A nanobody against mouse Oncostatin-M

The binder covered a surface of mouse Oncostatin-M made of helices and adjoining loops, where aromatic rings lay among polar and charged side chains. It was a nanobody, and its CDR3 loop supplied most of the contact. All structures and binding effects here were computed and would need confirming by experiment.

Target sequence: NRGCSNSSSQLLSQLQNQANLTGNTESLLEPYIRLQNLNTPDLRAACTQHSVAFPSEDTLRQLSKPHFLSTVYTTLDRVLYQLDALRQKFLKTPAFPKLDSARHNILGIRNNVFCMARLLNHSLEIPEPTQTDSGASRSTTTPDVFNTKIGSCGFLWGYHRFMGSVGRVFREWDDGSTRSRR

Starting binder: ELQLVESGGGLVQAGGSLTVSCAASGRTSSIFAMGWSRQAPGKERELVAGIFRTGLTFYADSVKGRFTISRDNAKNTLYLQMNSLKPEDTAMYYCAAYERPPNWIENFLLKSYWGQGTQVTVSG

The two are predicted to dock like this:
Amino acid sequence: NRGCSNSSSQLLSQLQNQANLTGNTESLLEPYIRLQNLNTPDLRAACTQHSVAFPSEDTLRQLSKPHFLSTVYTTLDRVLYQLDALRQKFLKTPAFPKLDSARHNILGIRNNVFCMARLLNHSLEIPEPTQTDSGASRSTTTPDVFNTKIGSCGFLWGYHRFMGSVGRVFREWDDGSTRSRR
Amino acid sequence: ELQLVESGGGLVQAGGSLTVSCAASGRTSSIFAMGWSRQAPGKERELVAGIFRTGLTFYADSVKGRFTISRDNAKNTLYLQMNSLKPEDTAMYYCAAYERPPNWIENFLLKSYWGQGTQVTVSG
Repeated sequence: NRGCSNSSSQLLSQLQNQANLTGNTESLLEPYIRLQNLNTPDLRAACTQHSVAFPSEDTLRQLSKPHFLSTVYTTLDRVLYQLDALRQKFLKTPAFPKLDSARHNILGIRNNVFCMARLLNHSLEIPEPTQTDSGASRSTTTPDVFNTKIGSCGFLWGYHRFMGSVGRVFREWDDGSTRSRR
Repeated sequence: ELQLVESGGGLVQAGGSLTVSCAASGRTSSIFAMGWSRQAPGKERELVAGIFRTGLTFYADSVKGRFTISRDNAKNTLYLQMNSLKPEDTAMYYCAAYERPPNWIENFLLKSYWGQGTQVTVSG
């Protein structure tokens, strides 16, 4: 489908590299912190005060390969949605090209995850999209500045940590971990 | 149910000082941050200062060095000490409290609670 022509080792190498680059906070979080004037140590620490809903690295490690790929796929779908929402909140500011780059990279990762699943004979269980209840996001009140800055900062922090975890899990696949070398 | 009640607003001369308070009652254990925002007539509500449960604070550039936010956890009360007040500080001051949303990936916006506001007027 979708141009799946790479071998499994090529896809894994790409996924490892993509996850590593995306997990680097300079790819999105740090530019966002600078744009929002959150550079003080106290405000930066505040981004990590949030409980993060992203799957933990331990959770990801314990998933079977098909469940891991499905989890990454669906999590990135939700991240794409949230990045689009974040973009809309900055329509009146200068372009923030790091956001567009992040979105583009996520689409690439998602496609490679799909292709990896196909090569491994895994059917991705892609859940039905949450019913996009129409008014489910009917927050009619404009969020205040604190909410926008800290909420989004915490989300981006969680996103970067999630991608770092994804990369580490994929490296264990290629590392052949000690089981493969036996 | 979390409720926030501000008090302490009033009229003060330019250069003067004033402390506003916000009493929080009800369920407060899930609140990870509180803060003050203000809104002058015809202007958007703007953030003034915030304090996290950990004690970390931050301030808008326009009030740094003049305003101090603090919290008395035993009384569940948030304070804003305002010194060197200017006519530009005239606004309705609102207390806010924030908790994490139940599903962070679905919505990164914090769940927020607001008081009714207390008016601060700086003359001169």

Numbering ran sequentially along each chain, not by an antibody scheme. Each trial made several swaps in the template, the best binder so far, so no outcome could be assigned to one swap alone.

Trial 1 put valine in place of Phe52, asparagine in place of Ile105 and tryptophan in place of Leu109. Per the model, affinity probably stayed about the same, and the template was kept. Valine in CDR2 lost target Phe146, and asparagine in CDR3 gave up packing against target Phe54 and Arg78. The binder shifted, with tryptophan spreading over target Pro143, Gly151 and Ser152 and hydrogen-bonding to Gln82, perhaps offsetting those losses.

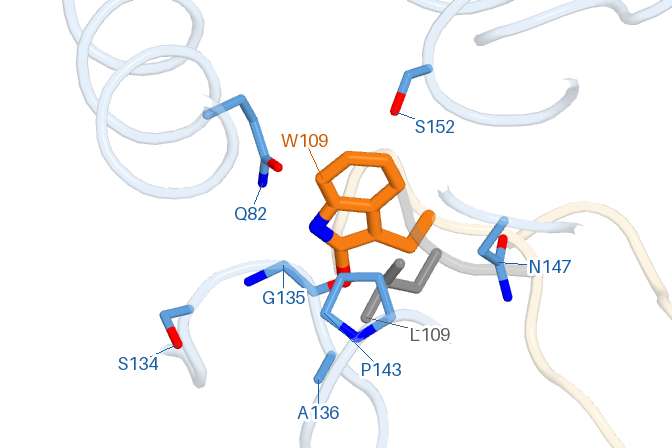
Tryptophan (orange) in place of Leu109 (gray), with target residues including Gln82, Pro143 and Asn147 in blue. Only one of the repeated predictions is pictured each time, with dashes for its possible hydrogen bonds; the discussion ignores those that don't recur across predictions.

Trial 2 put tryptophan in place of Ala33, proline in place of Phe108 and glutamate in place of Ser112. In this prediction, the swaps rendered the binder less sticky, and they were dropped. Tryptophan in CDR1 kept contact with target Phe146, and glutamate gained hydrogen bonds to target Asn147 and the Asp144 backbone. Proline, however, lost target Leu86 and Ser152, and the binder shifted, shedding some CDR2 packing.

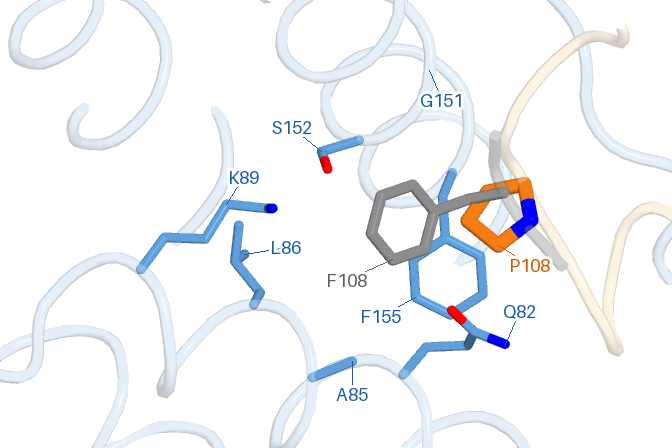
Proline in place of Phe108, with target Gln82, Leu86, Ser152 and Phe155.

Trial 3 put threonine in place of Phe52, asparagine in place of Thr54, phenylalanine in place of Leu110 and glutamate in place of Ser112. The model suggested higher affinity, and this became the template. Threonine traded hydrophobic packing for a hydrogen bond to target Gln49, against which asparagine also settled. Phenylalanine kept leucine's contacts and added target His50 and Ile150, plausibly filling the space better. Glutamate again formed its hydrogen bonds, despite the nearby negative charge of target Asp144.

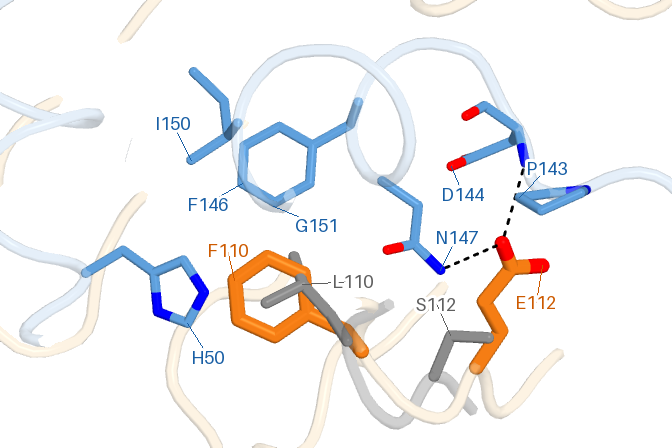
Phenylalanine in place of Leu110 and glutamate in place of Ser112, with target His50, Asp144, Asn147 and Ile150.

Trial 4 put tryptophan in place of Ala33, glutamine in place of Trp104 and phenylalanine in place of Leu109. Per the model, these probably boosted affinity, and all were carried forward. Phenylalanine left target Lys89 and lay across Pro143, Asn147, Thr148 and Gly151, where glycine may leave room for a flat ring. The new tryptophan rested on target Phe146. Glutamine surrendered most packing along target Val52 to Phe54, though binder Asn103 gained a backbone hydrogen bond there.

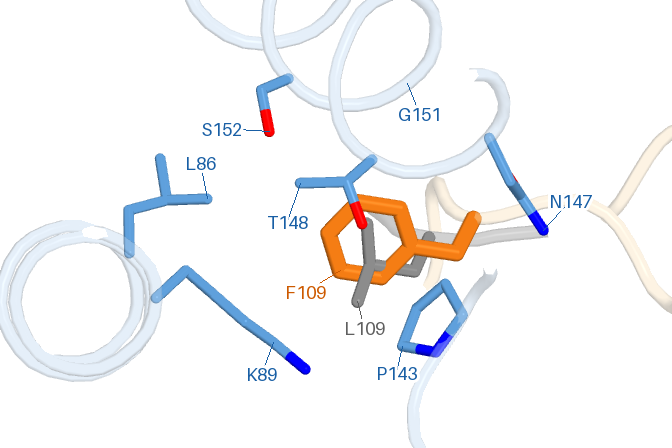
Phenylalanine in place of Leu109, with target Lys89, Pro143, Thr148 and Gly151.

Trial 5 put alanine in place of Phe32, lysine in place of both Thr57 and Asn103, and phenylalanine in place of Asn107. The binder was predicted to be far less sticky, so the template stood. Lys103 lost asparagine's hydrogen bonds to target His50, Ser51 and Ala53, a plausible cost, and alanine lost target Gln49. Position 57 remained marginal, and phenylalanine's new packing against target Asp133 and Ser137 apparently could not compensate.

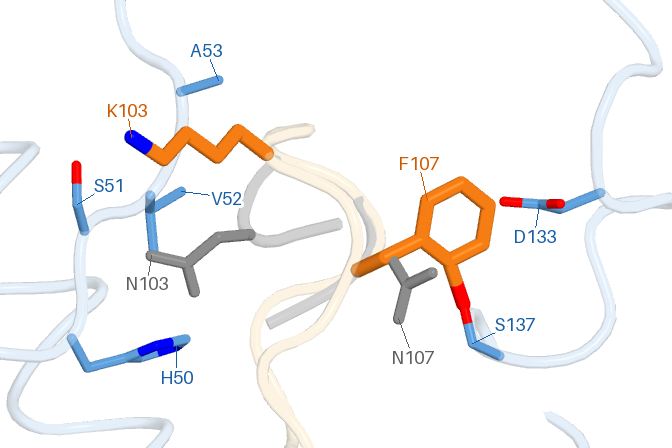
Lysine in place of Asn103 and phenylalanine in place of Asn107, with target His50, Ala53, Asp133 and Ser137.

Trial 6 put alanine in place of Phe32, lysine in place of Arg53 and proline in place of Phe108. The model suggested slightly higher affinity, making this the template. Alanine's backbone hydrogen-bonded to target His50, and binder Trp33 and Thr52 gained packing on that histidine. Proline retained only target Gln82 and Phe155, and lysine made no lasting contact. Both Ala32 and Pro108 had appeared in losing trials, so the accompanying swaps evidently mattered.

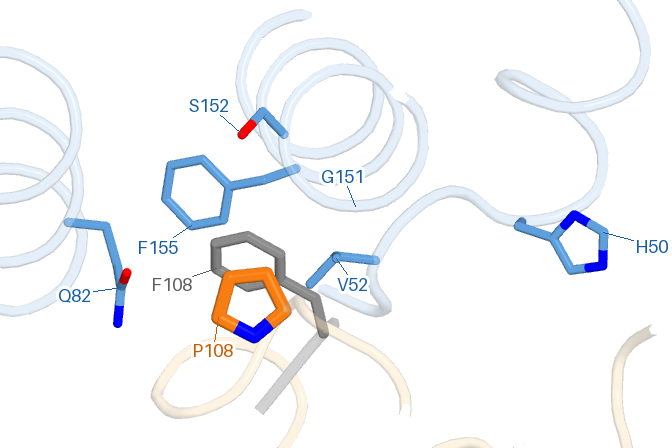
Proline in place of Phe108, with target His50, Gln82 and Phe155.

Trial 7 put serine in place of Asn54, asparagine in place of Pro101, aspartate in place of Gln104 and leucine in place of Phe110. Per the model, these probably lowered affinity, and none was kept. Aspartate exchanged contacts with target Val52 and Ala53 for a salt bridge to Arg78. Leucine lost packing against target Asn147, while binder Trp33 and Thr52 left target His50, perhaps outweighing the new charge pair. The other swaps only grazed the target.

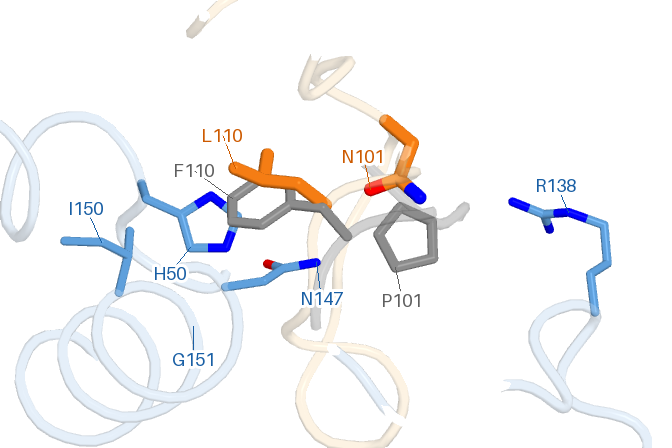
Leucine in place of Phe110 and asparagine in place of Pro101, with target His50, Arg138 and Asn147.

Trial 8 put serine in place of Asn54, aspartate in place of Glu106, and leucine in place of both Phe109 and Phe110. As modelled, the swaps rendered the binder less sticky, and the template stayed. Aspartate preserved the salt bridge to target Arg78, and serine hydrogen-bonded to target Gln49. The leucines, however, gave up packing on target Asn147, Gly151 and Ser152, suggesting that phenyl rings covered this helix better.

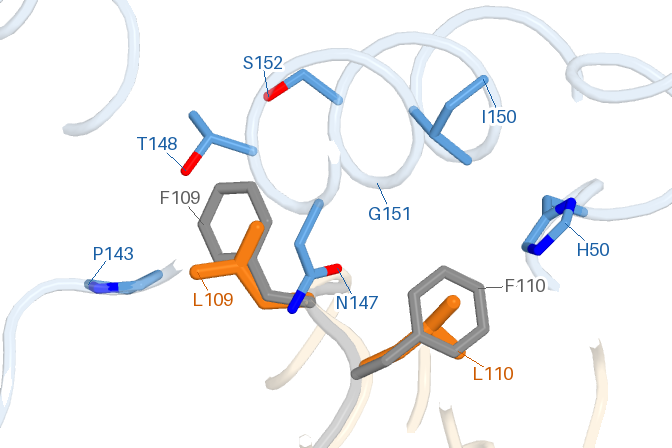
Leucine in place of Phe109 and Phe110, with target His50, Pro143, Asn147 and Gly151.

Trial 9 put leucine in place of both Phe58 and Ile105, and serine in place of Asn107. The model suggested lower affinity, and the swaps were discarded. Leu58 in CDR2 traded target Ala46 for Asp42, a poorer partner for a hydrocarbon. Leu105 held target Phe54 but lost Arg78, so side-chain branching may have mattered. Serine stayed at the fringe.

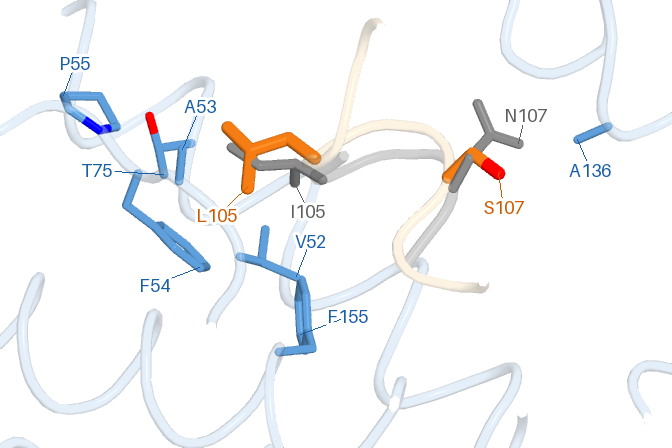
Leucine in place of Ile105 and serine in place of Asn107, with target Phe54, Thr75 and Ala136.

Trial 10 put threonine in place of Arg100, histidine in place of Pro108 and serine in place of Phe110. Per the model, affinity probably fell sharply, and the template was retained. No reliable bound structure emerged, leaving the new contacts unknown. The arginine and phenylalanine had both pressed against target His50, which small polar replacements might not reach.

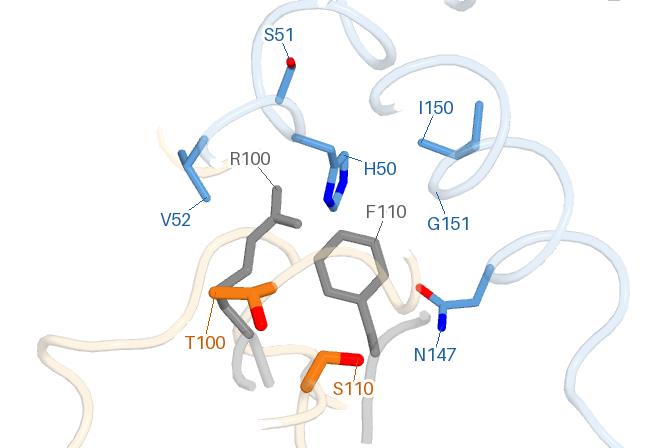
Serine in place of Phe110 and threonine in place of Arg100, with target His50, Ser51 and Asn147.

Trial 11 put valine in place of Phe58, asparagine in place of Phe109 and tryptophan in place of Phe110. The computed binder was far less sticky and was set aside. Valine lost target Ala46 and Phe146, and asparagine kept only target Pro143. Tryptophan preserved its predecessor's contacts and added target Ile150, but binder Trp33 and Arg100 lost target His50. Thinner packing at several sites was a likely cause.

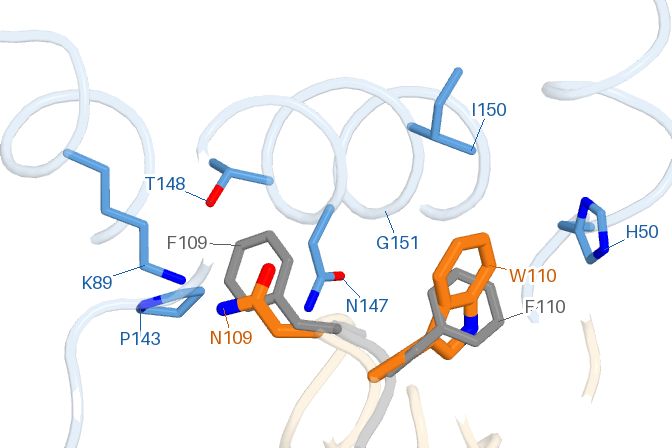
Asparagine in place of Phe109 and tryptophan in place of Phe110, with target His50, Pro143, Asn147 and Ile150.

Trial 12 put serine in place of Ala32, glutamine in place of Thr52, and asparagine in place of both Thr57 and Tyr98. The model suggested much lower affinity, leaving the template unchanged. The complex was too uncertain for its contacts to explain this. In the template, Tyr98 had hydrogen-bonded to target Asp144, and Ala32 and Thr52 had sat against target His50, so either site may have been disturbed.

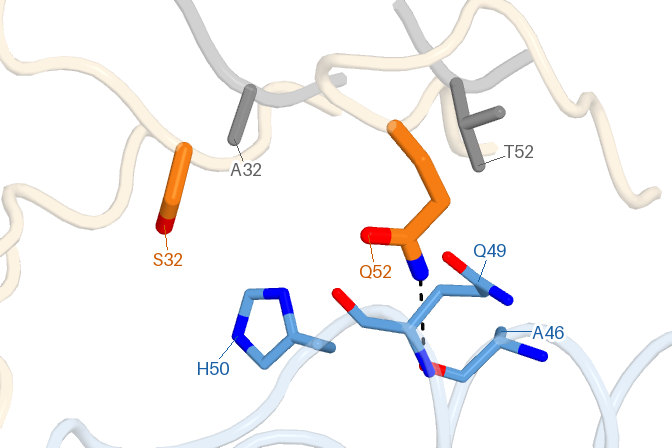
Glutamine in place of Thr52 and serine in place of Ala32, with target Ala46, Gln49 and His50.

Trial 13 put phenylalanine in place of Thr52, aspartate in place of Glu106, tyrosine in place of Pro108 and leucine in place of Phe110. Per the model, these probably lowered affinity greatly, and none was adopted. Tyrosine added target Gly151 and Ser152, and aspartate kept the salt bridge. Yet phenylalanine lost the hydrogen bond to target Gln49, and binder positions 33 and 110 both left target His50, possibly the costlier changes.

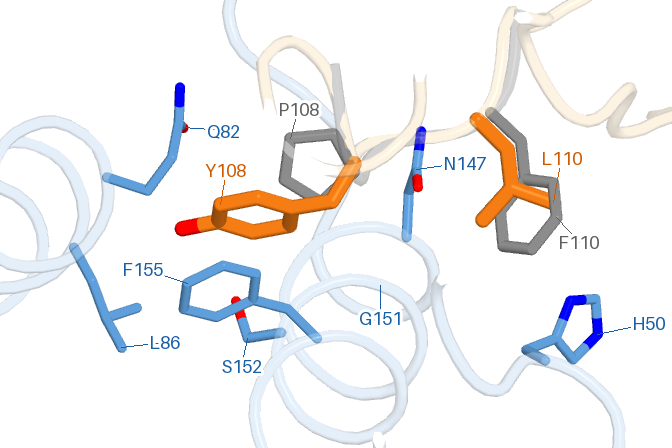
Tyrosine in place of Pro108 and leucine in place of Phe110, with target His50, Gln82, Asn147 and Phe155.

Trial 14 put leucine in place of Glu106, and glutamine in place of both Pro108 and Phe110. In this prediction, the swaps rendered the binder far less sticky, and the template held. The binder could not be placed with confidence. Leucine had no charge to pair with target Arg78, and glutamine offered no ring to target His50, but these explanations remained conjecture.

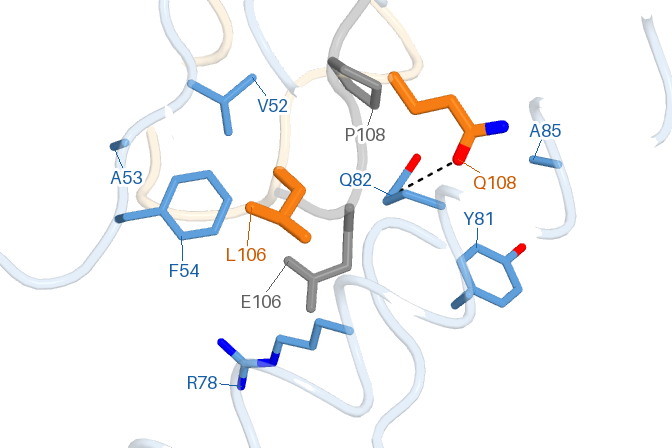
Leucine in place of Glu106 and glutamine in place of Pro108, with target Phe54, Arg78 and Gln82.

Trial 15 put isoleucine in place of Thr52, proline in place of Arg100, aspartate in place of Glu106 and leucine in place of Phe110. The model suggested far lower affinity, and the swaps were rejected. Aspartate maintained glutamate's contacts, while leucine stopped packing against target Asn147. Isoleucine lost the hydrogen bond to target Gln49, and binder positions 33, 52 and 100 all lost target His50, again implicating that patch.

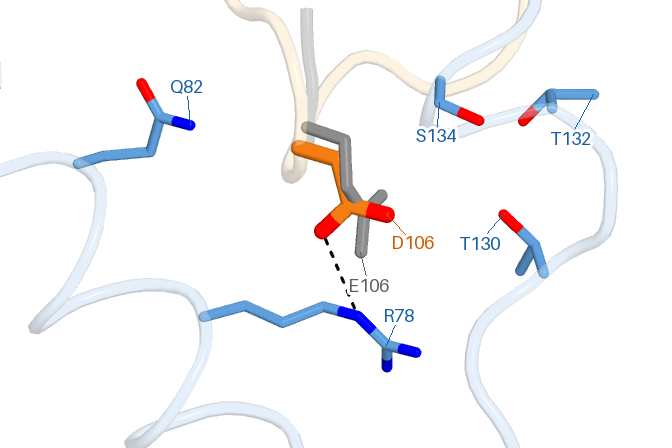
Aspartate in place of Glu106, with target Arg78 and Gln82.

The best design came from trial 6 and included the swaps of trials 3 and 4. It was predicted to bind far better than the starting nanobody, with a confidently modelled interface.

Final binder: ELQLVESGGGLVQAGGSLTVSCAASGRTSSIAWMGWSRQAPGKERELVAGITKNGLTFYADSVKGRFTISRDNAKNTLYLQMNSLKPEDTAMYYCAAYERPPNQIENPFFKEYWGQGTQVTVSG

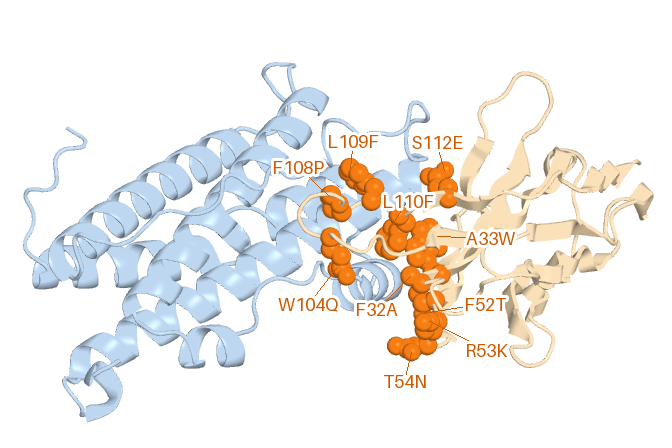
The whole final complex, with the target pale blue, the binder pale orange and side chains changed from the start as orange spheres.

The predictions favored phenylalanines at binder positions 109 and 110 around target Asn147, with binder Trp33 and Phe58 covering target Phe146. Around target Gln49 and His50, they favored the binder's small Ala32, hydrogen-bonding Thr52 and long Arg100. Binder Tyr98 and Glu112 supplied hydrogen bonds at target Asp144, while the binder's branched Ile105 and acidic Glu106 held target Arg78 and Gln82. Although no swap was tested alone, the predictions argued against combinations that replaced Phe110, shrank the binder's rings at 58, 98 or 109, or stripped packing from target His50.